Substitutions in an antibody Fv against a molybdopterin synthase sulfur carrier subunit

The starting design is an antibody Fv that sits across strands and loops of the molybdopterin synthase sulfur carrier subunit from Blastopirellula. Nothing here is measured; every structure and every effect on binding is a prediction. Residues are numbered sequentially along each chain, not by an antibody convention.

Target: MARNNPMQIIIPTSLRSSAEGNSDIDVDAASVAEALEKAFVQFPDLKHSLMDDAGMLRSHINLFVNDRNIRNLDGDATKLGAGDELLILGALAGG

Starting design: VH: DVQLQESGPSLVKPSQTLSLTCSVTGDSIINGKWSWIRKFPGNRLEYMGYVRIFDMPYYNPSLKSRISITRDTSKNQYYLDLNSVTTEDTATYYCANLSNSYWGQGTLVTVSA VL: DIVLTQSPATLSVTPGNSVSLSCRASQSVRSRLHWYQQKSHESPRLLIKAVSHRVSGIPSRFSGSGSGTDFTLSINSVETEDFGMYFCQQSKSGNRTFGGGTKLEIK

Predicted structure:
């Protein structure tokens, strides 16, 4: 049964080519894991940019649900509600 | 219990900078989008912009040349600076976090000579 | 900029009747359309987020529908406390904008 739980994934500039140029995408998801799975089905190149060969999130990638780092929440099991935002950022200490 | 309170002048002269402070209690401003919104006479609302994690701002393009939104997480405050004001900037200014539906009570700022 | 056009500008209703408020976007906002209420002398209050998701504490007589560019806020059996301004707001990409508002007033 389809769920009506639309949320937004924000794509950093460096990864937009892996999402066909989109700065953000909408998915219907109730968790970070589900949101990422749906994003990767739609944009397989994005998976290669975010995940290593072992299927783990690359160490320089940080994920934020409404500006809260998921490491301080429930990781990829972190719950999402309608209208929530998943922000993808790379190297936070850029320079 | 989260409260947002605007503070600053109620009267500003044309060409000056309008500076407002939003003081936040009950939640930390480190996370989330902390916004300024204004309501003009006639009930029109304008989203002005926000500041978020890592001090990253967003500004309404119509204001981009004149606006600055900053924060001081140690004081749990964030700020609006609007340069070169005219009488058209007369409005009630709100600080807000739209995602959590946190709003200040609003402060009327009149721009007049 | 995405322009949100609300209609009607004013809607007069007798308490107990049902009403629908329209919001039309100049381009698709997908599902990133939200509804606010602002009563006299109060700050805006979020009613509905993401088209149809009622915020906790908002009465069930409020509901939202639509997609893309056409959205509706419905109020079933309007109560006297519901009179005031209603705004739609979009959050697609960086530039958030509000509609011009619909004033709901007693007939």
């Amino acid at each position: 049964m389809a769920r009506n739980n639309p949320m937004q994934i924000i794509i950093p500039t460096s990864l937009r080519s892996s999402a066909e140029g989109n700065s953000d995408i909408d998915v219907d998801a109730a968790s970070v894991a589900e949101a990422l799975e749906k994003a990767f089905v739609q944009f397989p190149d994005l998976k290669h940019s975010l995940m290593d060969d072992a299927g783990m999130l690359r160490s320089h990638i940080n994920l934020f649900v409404n500006d809260r780092n998921i490491r301080n929440l429930d990781g990829d099991a972190t719950k999402l509600g309608a209208g929530d935002e998943l922000l993808i950022l790379g190297a936070l200490a850029g320079g | 219990d989260v409260q947002l309170q605007e503070s600053g002048p109620s009267l500003v002269k044309p060409s000056q900078t309008l500076s407002l402070t939003c003081s936040v209690t009950g939640d930390s401003i480190i996370n989330g989008k902390w916004s300024w919104i204004r309501k003009f006479p006639g009930n029109r609302l304008e989203y002005m912009g926000y500041v978020r994690i890592f001090d990253m701002p967003y500004y309404n393009p119509s204001l981009k040349s004149r606006i600055s939104i900053t924060r001081d997480t140690s004081k749990n405050q964030y700020y609006l600076d609007l340069n070169s004001v005219t009488t058209e900037d007369t409005a009630t200014y709100y600080c807000a976090n739209l995602s959590n539906s946190y709003w200040g009570q609003g402060t009327l700022v009149t721009v007049s000579a | 900029d995405i322009v949100l056009t609300q209609s009607p500008a004013t809607l007069s209703v007798t308490p107990g009747n049902s009403v629908s408020l329209s919001c039309r976007a100049s381009q698709s906002v997908r599902s990133r359309l939200h509804w606010y209420q602002q009563k006299s002398h109060e700050s805006p209050r979020l009613l509905i987020k993401a088209v149809s998701h009622r915020v906790s504490g908002i009465p069930s007589r409020f509901s939202g529908s639509g997609s893309g560019t056409d959205f509706t806020l419905s109020i079933n059996s309007v109560e006297t406390e519901d009179f005031g301004m209603y705004f739609c707001q979009q959050s697609k990409s960086g530039n958030r904008t509000f509609g011009g508002g619909t004033k709901l007033e007693i007939k």

The heavy chain gathers around target D67. Heavy G32 and I53 hydrogen-bond to it through their backbones, N31 lies against it and target R68, and heavy R52 forms salt bridges with it and target E85. Heavy K33 also pairs with E85. Heavy I53 and F54 rest on target F64, with F54 reaching target L89 and L92.

On the light chain, R30 and R32 face the acidic target residues D24 and D26, and R32 also touches target Q8. Light S31, A50, S52 and H53 cover a patch formed by target N4, P6 and A82.

Mutant 1. Heavy I53R + light S91M sends computed binding far down from the start. Heavy I53 lies against target F64 and D67, whereas light S91 only grazes target Q8. The mutant cannot be placed reliably, so its contacts are unknown. A charged side chain may suit the F64 ring poorly, though the methionine could also contribute.

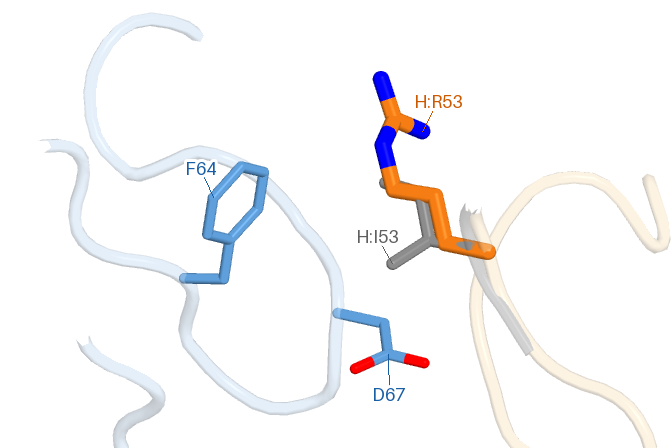
Heavy I53R beside target F64 and D67, with the old side chain in gray, the new one in orange and target residues in blue. In every panel, a dashed line is a polar contact in that particular model; the text counts only contacts that most of the models share.

Mutant 2. Heavy G32N + heavy R52H is predicted to impair binding severely. Both original residues hold target D67, and no dependable pose emerges once they are replaced. Histidine is shorter than arginine and mostly neutral, so it probably cannot maintain the salt bridges to target D67 and E85.

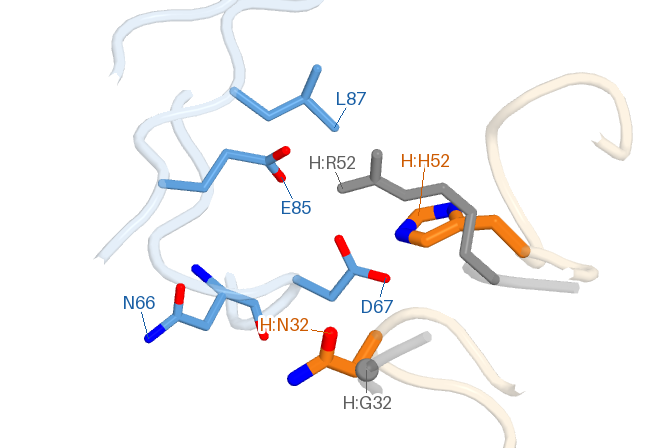
Heavy G32N + heavy R52H laid onto the earlier design's pose, near target N66, D67, E85 and L87.

Mutant 3. With heavy G32F + light S52V, computed binding drops steeply, and the placement of the Fv is uncertain. A phenyl ring may crowd the spot where the heavy G32 backbone meets target D67. Valine, meanwhile, lacks the hydroxyl with which light S52 can hydrogen-bond to target N4.

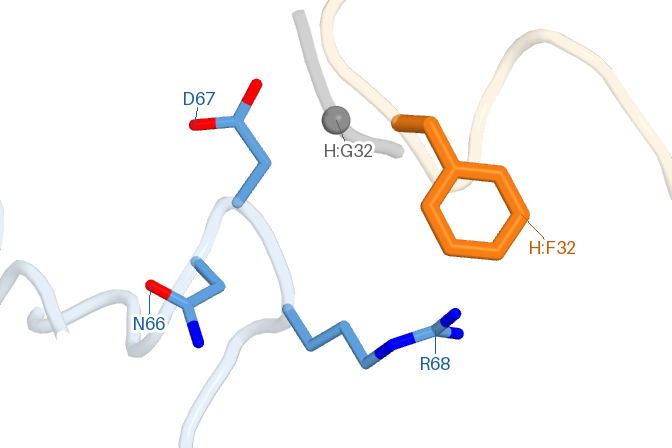
Heavy G32F superimposed on the earlier pose, with target N66, D67 and R68.

Mutant 4. Heavy R52W + light R32L greatly weakens predicted binding. Each arginine pairs with an acidic patch on the target, the heavy one with D67 and E85 and the light one with D24 and D26. There is no trustworthy new pose, but neither replacement can form a salt bridge, which plausibly accounts for the loss.

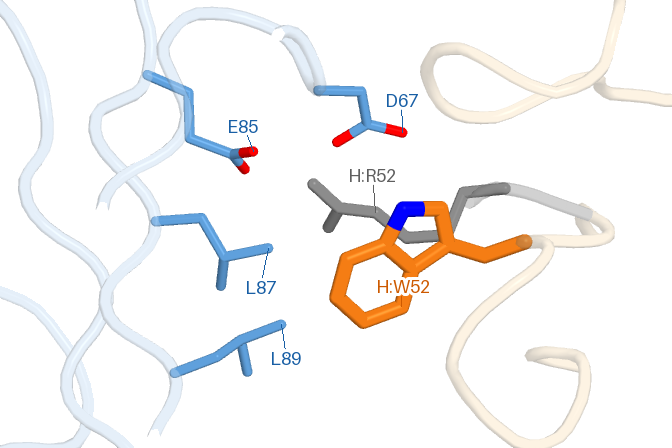
Heavy R52W laid onto the earlier pose, beside target D67, E85, L87 and L89.

Mutant 5. For heavy K33F + light S52V, computed binding goes down. The pair removes the charge that meets target E85 and the hydroxyl that faces target N4. Either loss could matter, and the modelled complex is too uncertain to distinguish them. The starting design is still the best design so far.

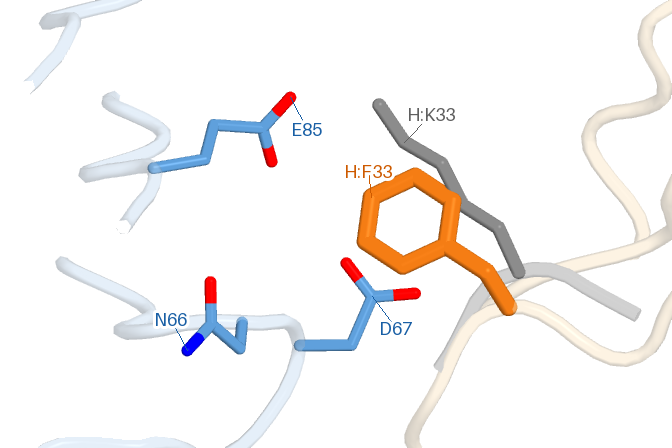
Heavy K33F with target N66, D67 and E85.

Mutant 6. Heavy N31Y + heavy S99R is predicted to improve binding, and both substitutions are carried forward. Tyrosine lies on target D67 and R68 as asparagine does, but offers a broader surface. In CDR-H3, a serine with no lasting contact becomes an arginine that forms a salt bridge with target D84 and hydrogen-bonds to target N66 and the G83 backbone. These new contacts are a likely source of the gain, though the tyrosine may share in it.

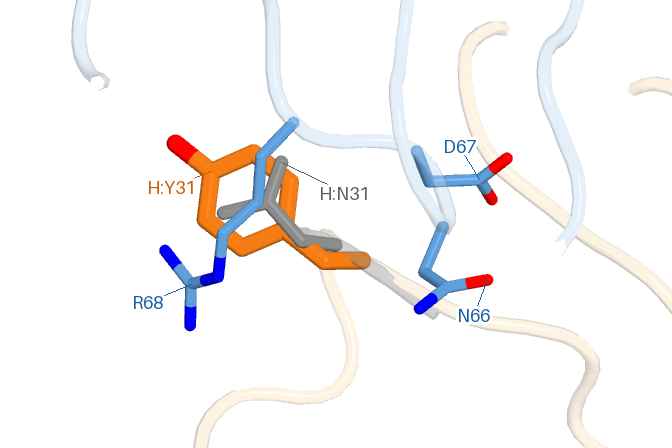
Heavy N31Y next to target N66, D67 and R68.

Mutant 7. Light R30K + light K92N leaves computed binding about level with the best design so far and is not kept. Light R30 has salt bridges to target D24 and D26 in that design, while lysine merely brushes D26. Light position 92 loses its faint touch on D24. The salt bridges at light position 30 therefore seem to add little, perhaps because water competes for these charges.

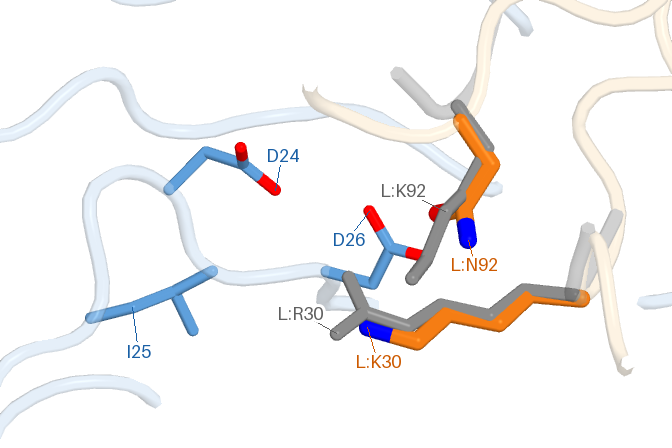
Light R30K + light K92N near target D24, I25 and D26.

Mutant 8. Heavy F54M + light R32Y lowers computed binding. Methionine does not keep the phenylalanine's hold on target F64 and L89. Tyrosine gives up the salt bridges to target D24 and D26, but stays against Q8 and hydrogen-bonds to D26 and the M7 backbone. The new bonds apparently do not make up for the lost hydrophobic packing, the lost charge pairing, or both.

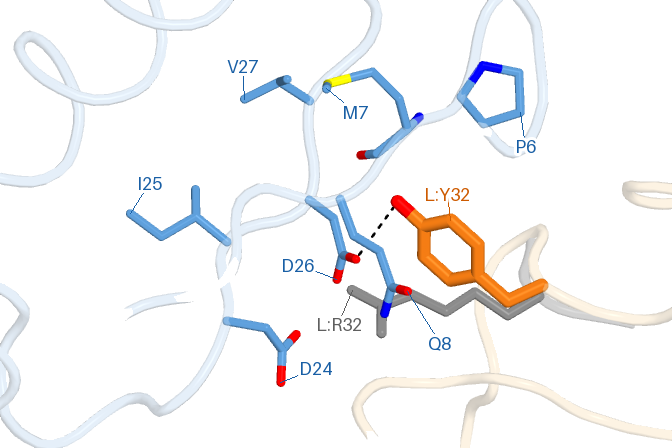
Light R32Y among target P6, M7, Q8 and D24 through V27.

Mutant 9. With heavy G32D + light K92R, computed binding goes up, making this the best design so far. The contacts do not explain why. Aspartate keeps the backbone hydrogen bond to target D67, light R92 finds no stable partner, and heavy R99 loses its hold on target G83 and D84. Glycine is evidently not required at heavy position 32, which points suspicion in mutant 2 toward R52H.

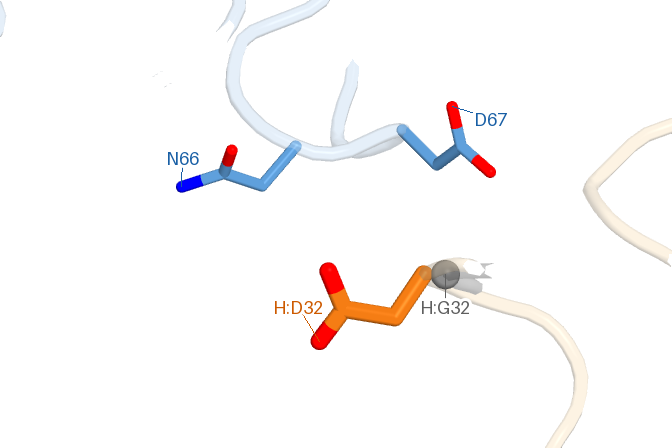
Heavy G32D beside target N66 and D67.

Mutant 10. Heavy F54L + light S52F is predicted to impair binding. Leucine loses contact with target F64 and L89, as methionine does. Light S52 only skims target N4 at this stage, and phenylalanine there engages nothing consistently. Together with mutant 8, this suggests that heavy position 54 needs the shape of an aromatic ring, although neither mutant tests it alone.

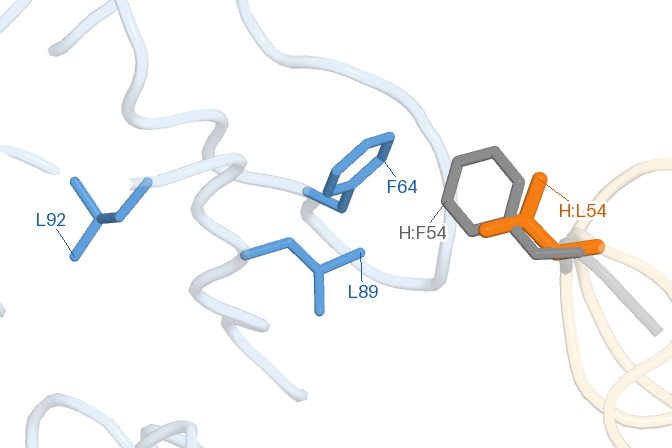
Heavy F54L with target F64, L89 and L92.

Mutant 11. Light R30F + light R32H raises computed binding and is carried forward. Phenylalanine remains against target D26 without the arginine's salt bridges. Light R32 by now touches only target Q8, whereas histidine fits along P6, M7 and Q8 and hydrogen-bonds to D26. Among other shifts, light S52 regains its hydrogen bond to target N4, the light R92 backbone bonds to Q8, and light H53 leaves P6. Close fit may count for more than charge at these positions.

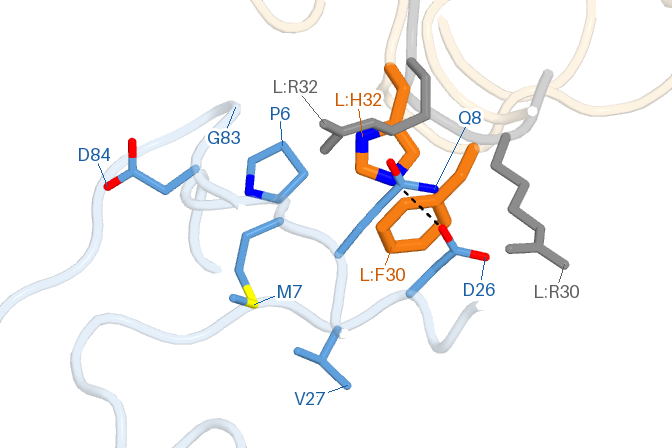
Light R30F + light R32H with target residues including P6, M7, Q8 and D26.

Mutant 12. Heavy P57T + light S31A is predicted to improve binding and becomes the best design so far. Heavy position 57 has no persistent contact before or after, and alanine rests on target P6 just as serine does. Light S93 settles against target D24, while light R92 loses its bond to Q8 and its packing on D26. A methyl group may suit the nonpolar proline ring, or threonine may alter CDR-H2, but the contacts do not decide the matter.

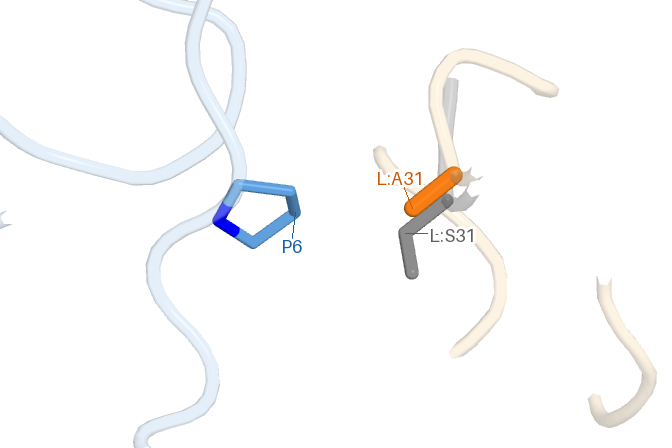
Light S31A next to target P6.

Mutant 13. Under heavy R52D + heavy I53E, computed binding falls sharply, and no credible pose remains. The original side chains supply a positive charge for target D67 and E85 and a nonpolar surface for F64. Carboxylates supply neither and would be expected to repel the target's acids.

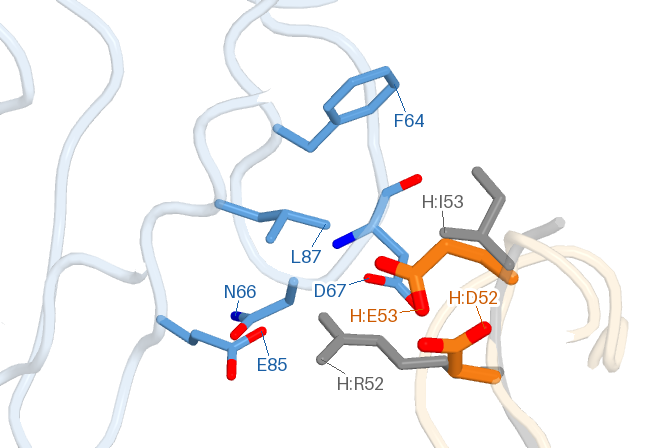
Heavy R52D + heavy I53E overlaid on the earlier pose, with target F64, N66, D67, E85 and L87.

Mutant 14. Heavy I29V + light G94E makes no appreciable difference to predicted binding. Neither position steadily engages the target with either residue. Nearby, light R92 recovers its bond to target Q8 and its packing on D26 as light S93 lifts off D24, suggesting that CDR-L3 has alternative arrangements of similar value. The pair is not retained.

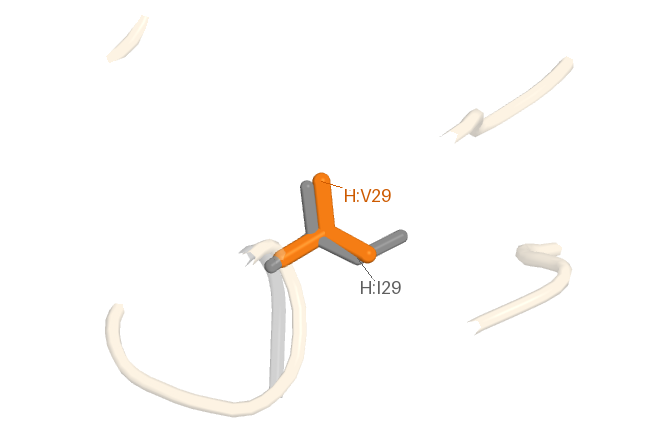
Heavy I29V, with no target residue close enough to draw.

Mutant 15. Heavy Y31R + light F30R takes computed binding down. Heavy R31 still lies on target D67 and R68, but brings its positive charge close to that of R68, a probable penalty. Light R30 restores its salt bridges to target D24 and D26, while light R92 loses its own to D26 and light H32 comes away from target P6. The light-chain arginines may be competing for the same acid.

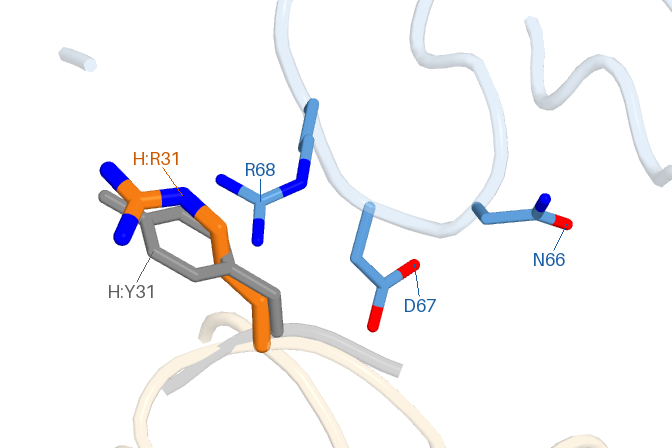
Heavy Y31R beside target N66, D67 and R68.

Mutant 16. With heavy I30E + light V51A, computed binding is essentially unchanged. Both positions neighbor interface residues, yet neither has a lasting target contact before or after, which may be why even a new charge is tolerated. The best design so far stands.

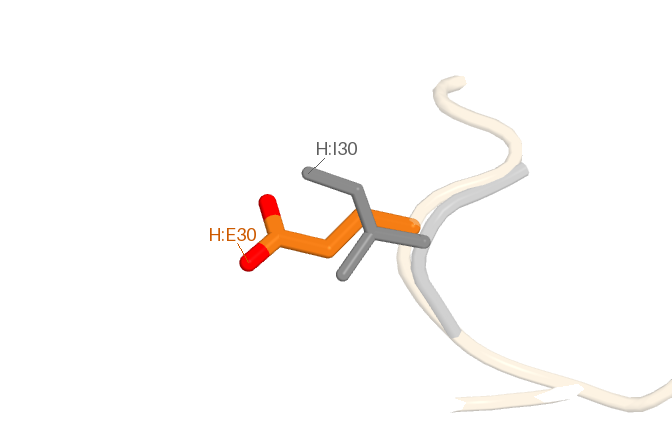
Heavy I30E, with no target residue within drawing range.

Mutant 17. Heavy N100A + light V55A holds predicted binding about steady and is not adopted. Neither the original side chains nor the alanines engage the target consistently. Light S93 again loses its packing on target D24 at no evident cost, so that contact appears dispensable.

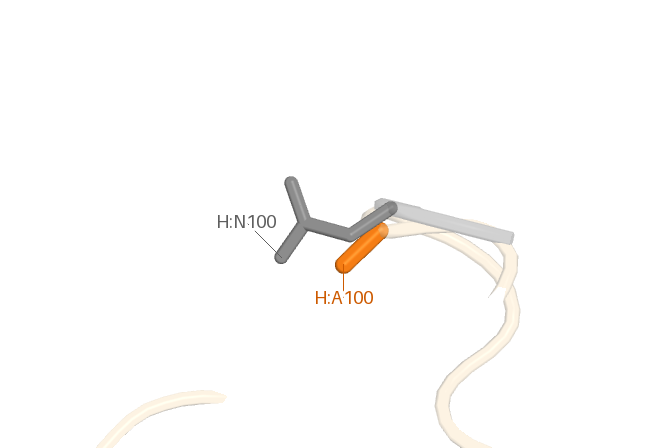
Heavy N100A, with no target residue near enough to show.

Mutant 18. Heavy K33Y + heavy R52Y is predicted to impair binding greatly. The pair strips away the positive charges that meet target D67 and E85, and the Fv can no longer be positioned with confidence. Tyrosine can donate a hydrogen bond, but that seems a poor substitute for charge pairing here.

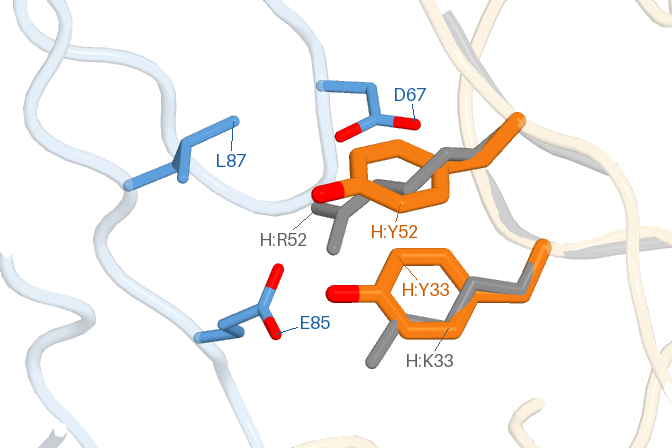
Heavy K33Y + heavy R52Y laid onto the earlier pose, near target D67, E85 and L87.

The best design overall is mutant 12, which carries heavy N31Y + G32D + P57T + S99R and light R30F + S31A + R32H + K92R. Its computed binding is far better than that of the start, and its interface is predicted with confidence.

Final design: VH: DVQLQESGPSLVKPSQTLSLTCSVTGDSIIYDKWSWIRKFPGNRLEYMGYVRIFDMTYYNPSLKSRISITRDTSKNQYYLDLNSVTTEDTATYYCANLRNSYWGQGTLVTVSA VL: DIVLTQSPATLSVTPGNSVSLSCRASQSVFAHLHWYQQKSHESPRLLIKAVSHRVSGIPSRFSGSGSGTDFTLSINSVETEDFGMYFCQQSRSGNRTFGGGTKLEIK

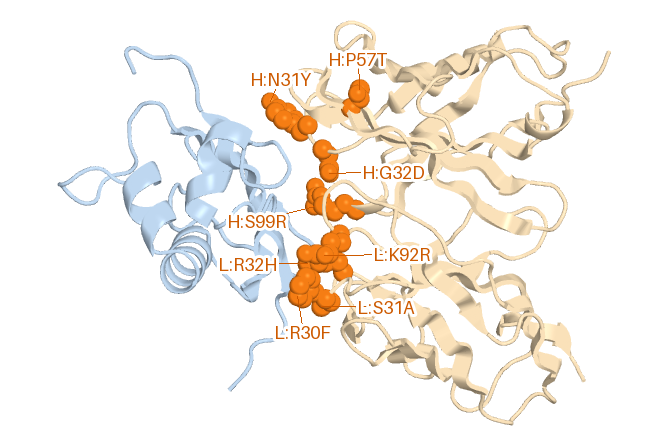
The whole final complex, with the target in pale blue, the binder in pale orange and side chains that differ from the start as orange spheres.

The predictions favor, above all, positive charge facing target D67 and E85, supplied by heavy R52 and K33. Every mutant that replaces either has weaker computed binding. Around them, the backbones of heavy D32 and I53 hold D67, and the nonpolar I53 and aromatic F54 cover target F64, with F54 extending to L89. The favored design also has a neutral aromatic at heavy position 31, against target D67 and R68, and a long polar side chain at heavy position 99, reaching target N66.

On the light chain, the predictions favor close fit with selective use of charge: phenylalanine at position 30 against target D26, a small residue at 31 against target P6, and histidine at 32, lying along target P6 to Q8 and bonding to D26. Polar light S52 and H53 hydrogen-bond to target N4, while light R92 provides the final salt bridges to target D24 and D26.

The predictions argue against neutral or acidic replacements for heavy R52, an aromatic in place of heavy K33, charge at heavy position 53, loss of the ring at heavy 54, a bulky ring at heavy 32, and a positive charge beside target R68. Because every substitution comes paired with another, these preferences are inferences, firmest where several mutants agree.